# Computed substitutions in a 68-residue minibinder against a Fusobacterium tetratricopeptide repeat family protein

The target was a tetratricopeptide repeat family protein from Fusobacterium.

Target sequence: MLRDNNNFLEKKDFFEQGMLALHFDRPLEAIKYLLLLEEKNSAISFNIALCYLKAQKYETVLFYLEKALAEIRRNRSIEISKDNYPELLAFEEENETYTKPMLYLTPLQFPDLAREQILRLMVDILFILEKKEDMYKIINSLKNKNYKNVKDKIKRS

Starting binder sequence: MSEPIKKLIEYLIPKLIDDEEARRLLKKIVARGKFTKEDREELLKIANKNPKDEKKRIELAIKILEKD

Folding the sequences together gives this model.
């Protein structure tokens, strides 16, 4: 019990240090903290991908986004839909918040939102890499096809 | 306060809300677990001091809190 609390606090501290470093645009510092975390959590992998995005290492970004996607777990979770939170979904469609760091609890509490965030960024990366066939596969797997970044990429392809 | 609404506000604060006074109040509301009329009036005052985009974001947080 006490050792479990210490391990949890240590993991949360490293994640929080990585988040803080990303907030201040220090990806080299952020990745040092995030790589110490061996836990399978999509937020960790996604935030590592953001670090490599700052370095324009697009193939490495894609690798960590695919890892983040594979780490999404289906569980009983809070459902976000047009029926209960239409204003939130409309906001997400028009904003670039998908490029912000993912919170530790997001893939556990809102796995559908986490998945959509990962896929939105994958569309951008695949467009940059000129992998249009793969990009359209990702677009087809999105539950929401009305995101601004996705529509822009369809127009430009 | 229902658990889904608490978790959703915690999700939104770092993504949506830039105003520090609004952030502090939203964190207090979540920690207390209760959204009062006084809290609502205070958030609206903060929203009205902000530019249009931030005002809309604070008002979105109010709408979510009111679904409880």
């Amino acid at each position: 019990m006490l050792r479990d609390n210490n391990n949890f606090l240590e993991k949360k501290d490293f994640f929080e240090q990585g988040m803080l470093a990303l907030h201040f645009d220090r990806p080299l510092e952020a990745i040092k903290y995030l790589l110490l975390l061996e836990e399978k959590n999509s937020a960790i992998s996604f935030n590592i991908a953001l670090c490599y995005l700052k370095a324009q290492k697009y193939e490495t970004v894609l690798f960590y986004l695919e890892k983040a996607l594979a780490e999404i777990r289906r569980n009983r979770s809070i459902e976000i839909s047009k029926d209960n939170y239409p204003e939130l979904l409309a906001f997400e469609e028009e904003n670039e918040t998908y490029t912000k760091p993912m919170l530790y609890l997001t893939p556990l509490q809102f796995p559908d939102l986490a998945r959509e965030q990962i896929l939105r960024l994958m569309v951008d990366i695949l467009f940059i890499l000129e992998k249009k066939e793969d990009m359209y596969k990702i677009i087809n797997s999105l539950k929401n096809k009305n995101y601004k970044n996705v529509k822009d990429k369809i127009k430009r392809s | 306060m229902s658990e889904p609404i608490k978790k959703l506000i915690e999700y939104l604060i770092p993504k949506l809300i830039d105003d520090e006074e609004a952030r502090r109040l939203l964190k207090k509301i979540v920690a207390r677990g209760k959204f009062t009329k006084e809290d609502r009036e205070e958030l609206l005052k903060i929203a009205n001091k902000n530019p249009k985009d931030e005002k809309k974001r604070i008002e979105l947080a109010i709408k979510i809190l009111e679904k409880d």

Each effect reported here rests on how a structure prediction model scored the interface, so structures and outcomes alike were computed, not measured.

## Helix 1 and helix 4 against the target's Tyr85–Phe91 stretch

The first mutation was L8N, in helix 1 of the binder. Leu8 of the starting design lay against target residues Ile80, Tyr85, Leu88 and Phe110. So, the L8N variant versus the parent sequence: it was predicted to bind far more weakly, and Leu8 was kept. The model no longer placed the binder with confidence. A likely reason is that asparagine set a polar amide among mostly nonpolar target side chains.

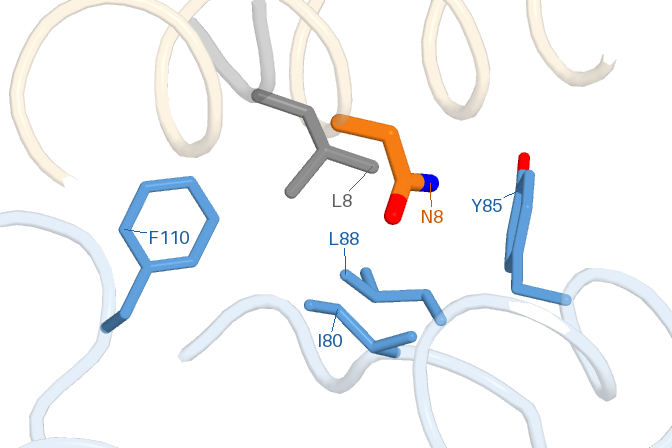
Close-up of L8N, with the old side chain in gray, the new one in orange and target residues Ile80, Tyr85, Leu88 and Phe110 in blue. Dashes in these pictures mark polar contacts in a single prediction; a bond that most other predictions lack is treated as absent in the text.

K63T lay in helix 4, where Lys63 rested against the target's Glu87. With K63T, predicted binding came out stronger than for the parent sequence, and Thr63 was carried forward. Thr63 still touched Glu87, while Lys15 of the binder lost a side-chain hydrogen bond to the backbone of target Thr97. The contacts do not explain the gain, since lysine's charge was the one opposite to glutamate's.

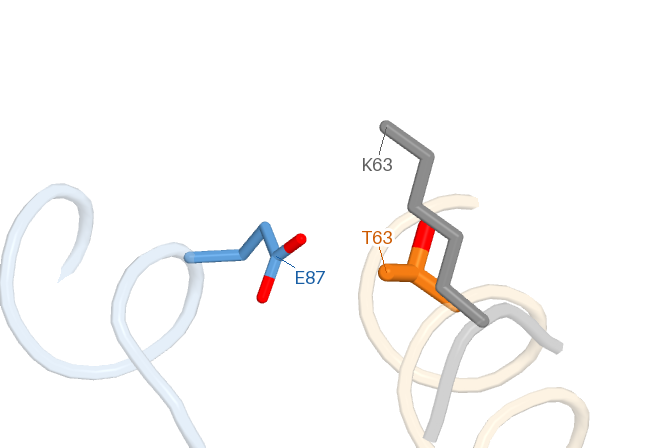
Close-up of K63T beside target residue Glu87.

Y11V returned to helix 1. Tyr11 packed against target residues Thr106, Phe110 and Leu113. Were Y11V adopted, the target would, by prediction, be held more weakly; Tyr11 stayed. Val11 reached only Phe110. Elsewhere on the binder, Leu12 gained contact with target Leu88, Lys15 a salt bridge with Glu92, and Lys67 contact with Asn84. These gains apparently did not make up for the loss of the larger aromatic side chain.

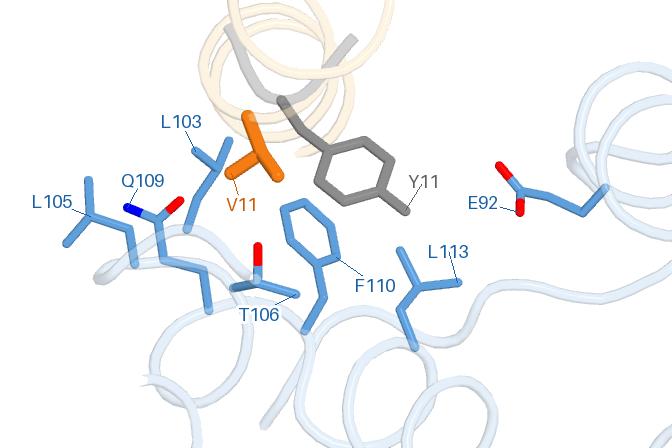
Close-up of Y11V with target residues Glu92, Leu103, Leu105, Thr106, Gln109, Phe110 and Leu113.

The next variant combined K7H, L8W and Y11I in helix 1 with I64Y in helix 4. In the parent sequence, Lys7 touched target residues Ile78, Gln109 and Phe110; Leu8 touched Ile80, Tyr85 and Phe110; Tyr11 touched Thr106, Phe110 and Leu113; and Ile64 made slight contact with Tyr85 and Leu88. So, the combined variant versus the parent sequence: predicted binding was far weaker, and none of the four mutations was kept. No reliable placement emerged from the model. Several side chains changed size at once, which may have disturbed the packing, but the effect cannot be assigned to any one of them.

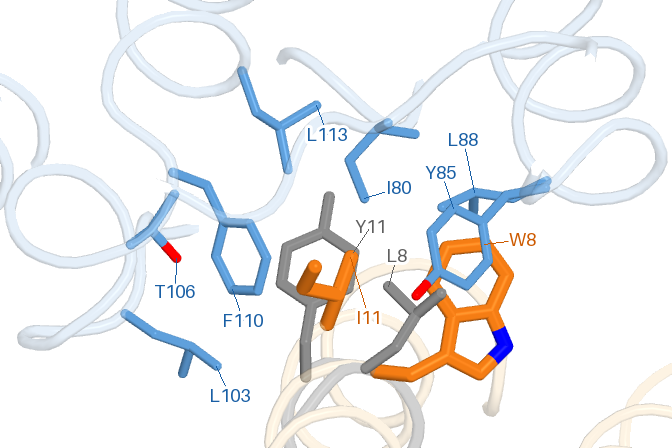
Close-up of Y11I and L8W with target residues Ile80, Tyr85, Leu88, Leu103, Thr106, Phe110 and Leu113.

L60E was a single mutation in helix 4, at a leucine packed against target residues Glu87, Leu88 and Phe91. With L60E, binding came out far weaker in the prediction than for the parent sequence, which was left unchanged. The modelled complex lost its defined arrangement. Glutamate probably suited this site poorly because it put a negative charge near the target's own Glu87 and beside two nonpolar residues.

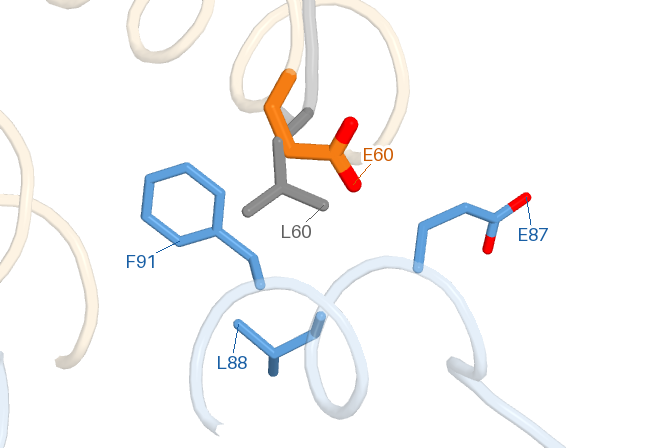
Close-up of L60E with target residues Glu87, Leu88 and Phe91.

## The loop after helix 1 and its helical neighbors

P14W changed the loop that follows helix 1, where Pro14 touched the target's Leu103. Should P14W be adopted, the target was expected to be held about equally tightly; Pro14 was retained. Trp14 kept the contact with Leu103 and added one with target Met19. The larger aromatic surface thus brought an extra neighbor but no predicted advantage.

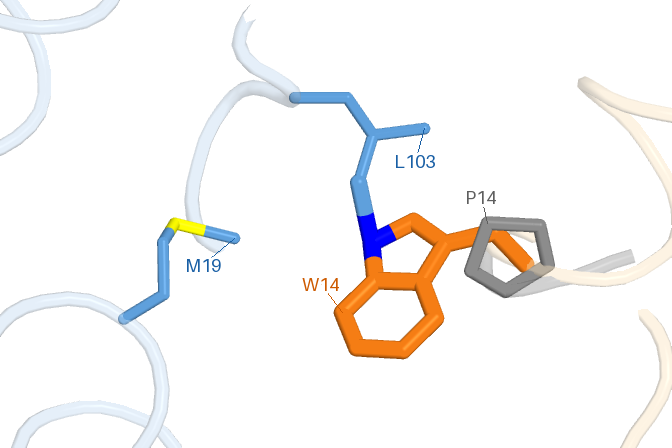
Close-up of P14W with target residues Met19 and Leu103.

Another combined variant carried L8M and Y11E in helix 1, with R57H and L60M in helix 4. Leu8 and Tyr11 had the same target contacts as before the previous combination, Arg57 lay against Phe91, and Leu60 packed against Glu87, Leu88 and Phe91. So, this variant versus the parent sequence: it was predicted to bind far more weakly, and all four original residues remained. Again the model gave no dependable pose. The acidic side chain at position 11 may have fitted poorly near nonpolar Phe110 and Leu113, though the other three changes were not separated from it.

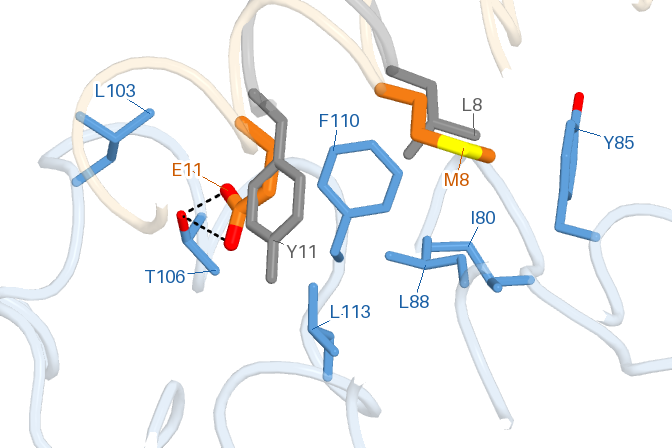
Close-up of Y11E and L8M with target residues Ile80, Tyr85, Leu88, Leu103, Thr106, Phe110 and Leu113.

P4L, A22G, T36S and T63E were then made together. Pro4, in helix 1, touched target Ile78, and Thr63 touched Glu87; Ala22 in helix 2 and Thr36 in a loop had no steady target contact. With these four mutations, predicted binding came out far weaker than for the parent sequence, so none was carried forward. Leu4 packed against Ile78, Tyr85 and Phe110, more of the target than Pro4 had reached, whereas Lys15 lost its contact with Thr97. Glu63 stayed against Glu87, and repulsion between these like charges is one plausible contributor; the individual effects remain unknown.

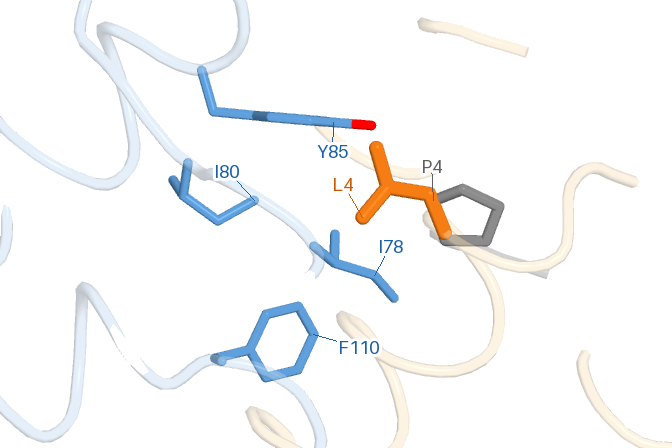
Close-up of P4L with target residues Ile78, Ile80, Tyr85 and Phe110.

K15F lay in the same loop as Pro14. Lys15 packed against target Thr97, formed a hydrogen bond to Gln117, and made another through its own backbone to Lys100. Were K15F adopted, the target was predicted to be held more tightly, and Phe15 joined the parent sequence. It packed against Thr97, Lys100 and Leu103 and kept the backbone hydrogen bond, but gave up the bond to Gln117. Tyr11 gained contact with Leu103, while Pro4 lost Ile78 and Lys7 lost Gln109. The nonpolar aromatic ring probably suited Leu103 better than lysine did.

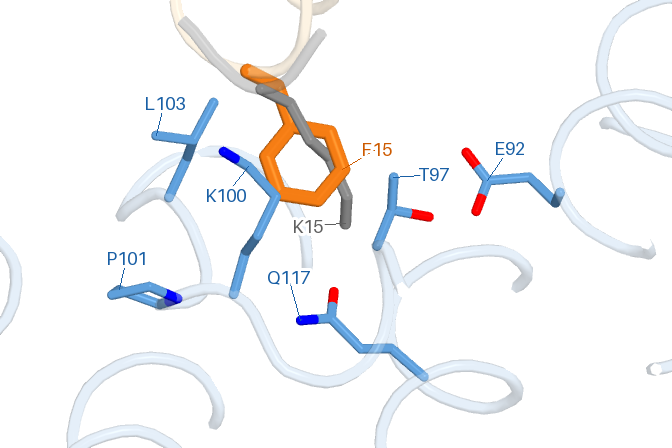
Close-up of K15F with target residues Glu92, Thr97, Lys100, Pro101, Leu103 and Gln117.

## The outer part of helix 1

K7E altered a lysine that now touched only the target's Ile78. So, the K7E variant versus the parent sequence: binding was predicted to be far weaker, and Lys7 stayed. The model could not settle the complex. Glutamate has a shorter nonpolar stretch than lysine to lay against Ile78, which may have contributed.

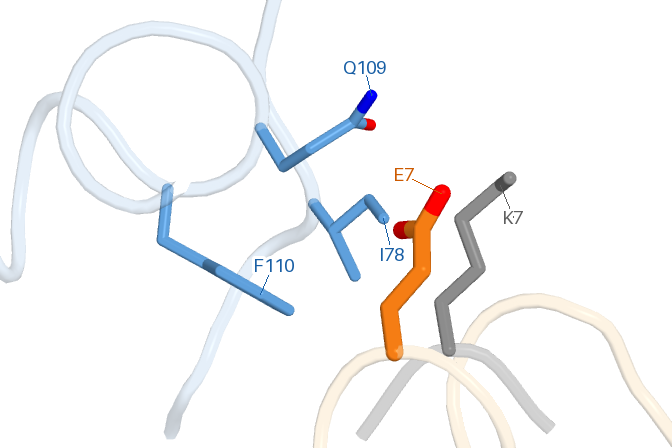
Close-up of K7E with target residues Ile78, Gln109 and Phe110.

The following variant joined K7A and L8I in helix 1 to A31E in helix 2 and D53E in helix 4. Lys7 touched target Ile78, and Leu8 touched Ile80, Tyr85, Leu88 and Phe110; Ala31 and Asp53 had no steady target contact. With this combination, predicted binding came out stronger than for the parent sequence, and all four mutations were carried forward. Ala7 packed against Phe110, and Ile8 against Tyr85, Leu88 and Phe110. Tyr11 gained hydrogen bonds to Glu92 and Gln117 but lost contact with Leu103, Thr106 and Phe110, while Phe15 gained Met19. The small nonpolar alanine may have suited Phe110, but the variant did not show which mutation mattered.

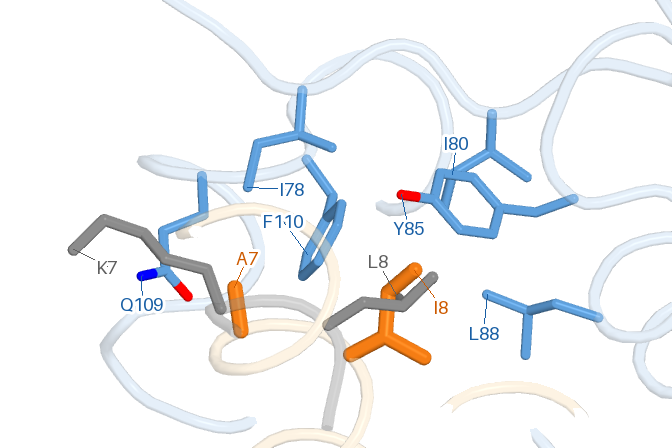
Close-up of L8I and K7A with target residues Ile78, Ile80, Tyr85, Leu88, Gln109 and Phe110.

## Helix 4, the loop and the start of helix 1

R57K changed the helix 4 arginine that lay against the target's Phe91. Should R57K be adopted, the target was expected to be held about equally tightly; Arg57 was retained. Lys57 kept the same contact, in line with the positive charge and long side chain the two residues share. Tyr11 gained Thr106 but lost Leu113 and its hydrogen bond to Gln117, and Leu16 gained Lys100.

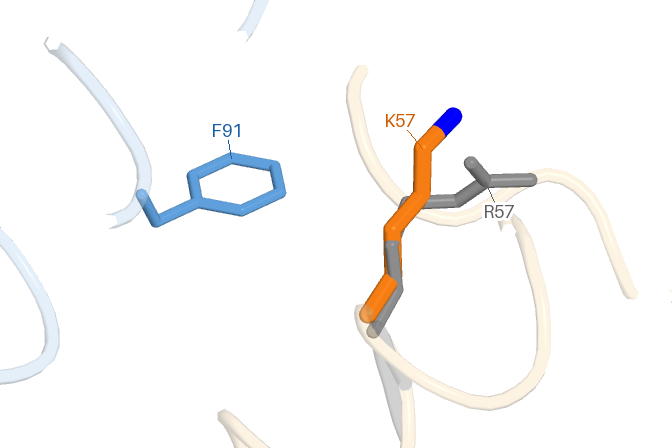
Close-up of R57K beside target residue Phe91.

P4E was made near the start of helix 1, where Pro4 packed against target Ile78 and Tyr85. So, the P4E variant versus the parent sequence: it was predicted to bind more weakly, and Pro4 was kept. Glu4 held both contacts and added a hydrogen bond to Tyr85. Phe15 also gained Thr97 and Lys100, and Tyr11 gained Phe110. Against this, Ala7 lost Phe110, Ile8 lost Leu88, and Tyr11 lost its bond to Gln117. A charged side chain beside nonpolar Ile78 may have carried a cost.

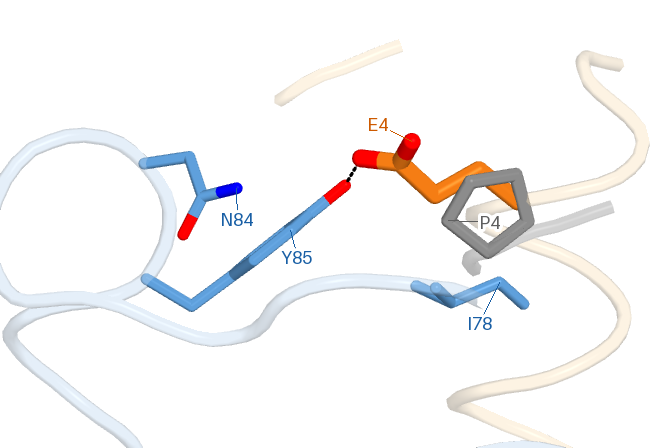
Close-up of P4E with target residues Ile78, Asn84 and Tyr85.

L16F lay in the loop, where Leu16 touched the target's Thr97. With L16F, predicted binding came out about equal to that of the parent sequence, which kept Leu16. Phe16 touched Phe91, Thr97 and Lys100, and Phe15 gained Lys100, but Tyr11 lost its hydrogen bond to Gln117. The wider aromatic contact brought no predicted net gain.

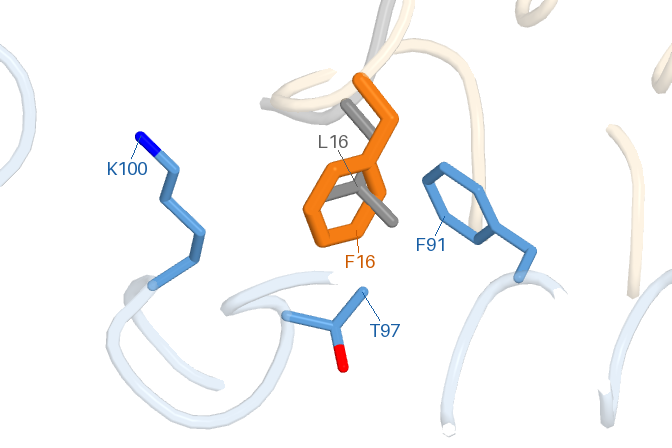
Close-up of L16F with target residues Phe91, Thr97 and Lys100.

I64T was made in helix 4, where Ile64 made only slight contact with target Tyr85 and Leu88. Were I64T adopted, the target would, by prediction, be held far more weakly; Ile64 stayed. Thr64 had no steady target contact. Tyr11 gained Thr106 but lost its bond to Gln117, Phe15 regained a backbone hydrogen bond to Lys100, and Leu16 gained Phe91. Threonine's smaller, more polar side chain may explain part of the drop, though its size exceeded what such slight contacts would suggest.

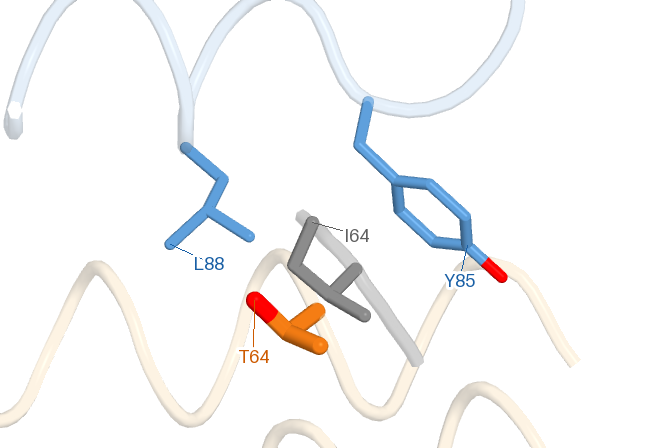
Close-up of I64T with target residues Tyr85 and Leu88.

## Both helices together

E10I and L12V in helix 1 were combined with L60M and I64Y in helix 4. Glu10 lightly touched target Leu103, Leu12 made slight contact with Leu88 and Phe91, Leu60 packed against Glu87, Leu88 and Phe91, and Ile64 brushed Tyr85 and Leu88. So, this variant versus the parent sequence: predicted binding was far weaker, and no mutation was kept. The computed pose was not reliable. Altered side-chain sizes may have upset the packing, but no single change could be blamed.

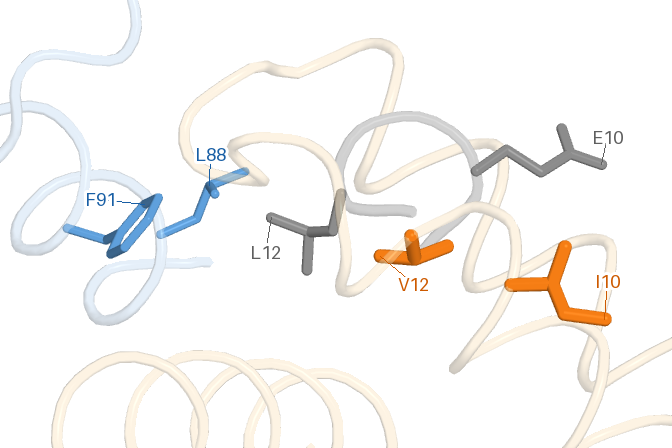
Close-up of E10I and L12V, laid onto the earlier design's pose, with target residues Leu88 and Phe91.

I8L changed only the helix 1 isoleucine, which packed against target Tyr85, Leu88 and Phe110. With I8L, binding came out far weaker in the prediction than for the parent sequence, so Ile8 remained. Leu8 touched Ile80, Tyr85 and Phe110 but not Leu88. Tyr11 gained Thr106 and lost its bond to Gln117, while Phe15 lost Met19 and His23. Both residues are nonpolar and similar in size, so side-chain shape may matter here; the contacts account for the large drop only in part.

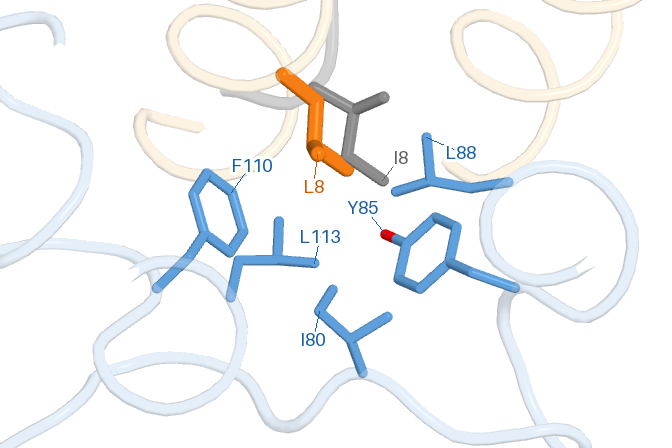
Close-up of I8L with target residues Ile80, Tyr85, Leu88, Phe110 and Leu113.

## The resulting complex

The best design carried K7A, L8I, K15F, A31E, D53E and K63T. It was predicted to bind far more strongly than the starting design, with a confidently modelled interface.

Final binder sequence: MSEPIKAIIEYLIPFLIDDEEARRLLKKIVERGKFTKEDREELLKIANKNPKEEKKRIELAITILEKD

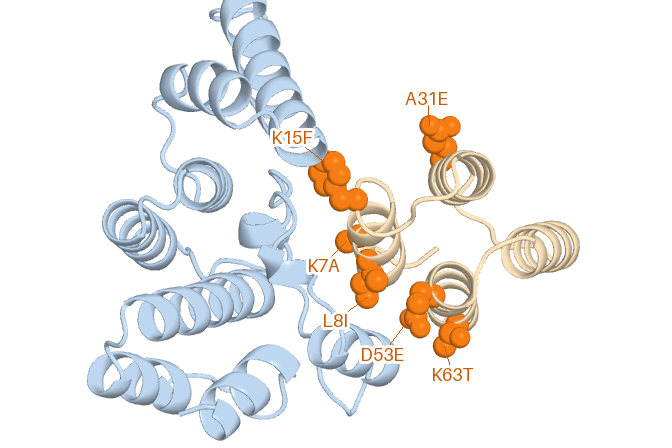
The whole final complex, with the target in pale blue, the binder in pale orange and the side chains that differ from the start as orange spheres.

## What this target wants from a binder

The predictions favored a nonpolar core from both outer helices. Position 8 called for isoleucine in the final context, facing target Tyr85, Leu88 and Phe110; asparagine in the starting design and leucine in the later one both fared far worse. Leucine at 60 and isoleucine at 64 were also favored, with glutamate at 60 and threonine at 64 best avoided. Tyrosine at 11 was preferred to valine.

In the loop, phenylalanine at 15 was favored over lysine, near Met19, His23, Pro101 and Leu103 of the target. Positions 14 and 16 tolerated larger aromatic residues without predicted benefit. Near Ile78, proline at 4 was preferred to glutamate, and glutamate at 7 was strongly disfavored; alanine at 7 was supported only as part of a combination.

Beside the target's Glu87, threonine at 63 was favored over lysine, while glutamate there was tried only in a failing combination. Arginine and lysine served equally at 57, against Phe91. Lys67, never varied, paired with Glu87 in the final model. Methionine at 8 or 60, and tryptophan at 8, appeared only in combinations that fared far worse, so their separate effects remain open.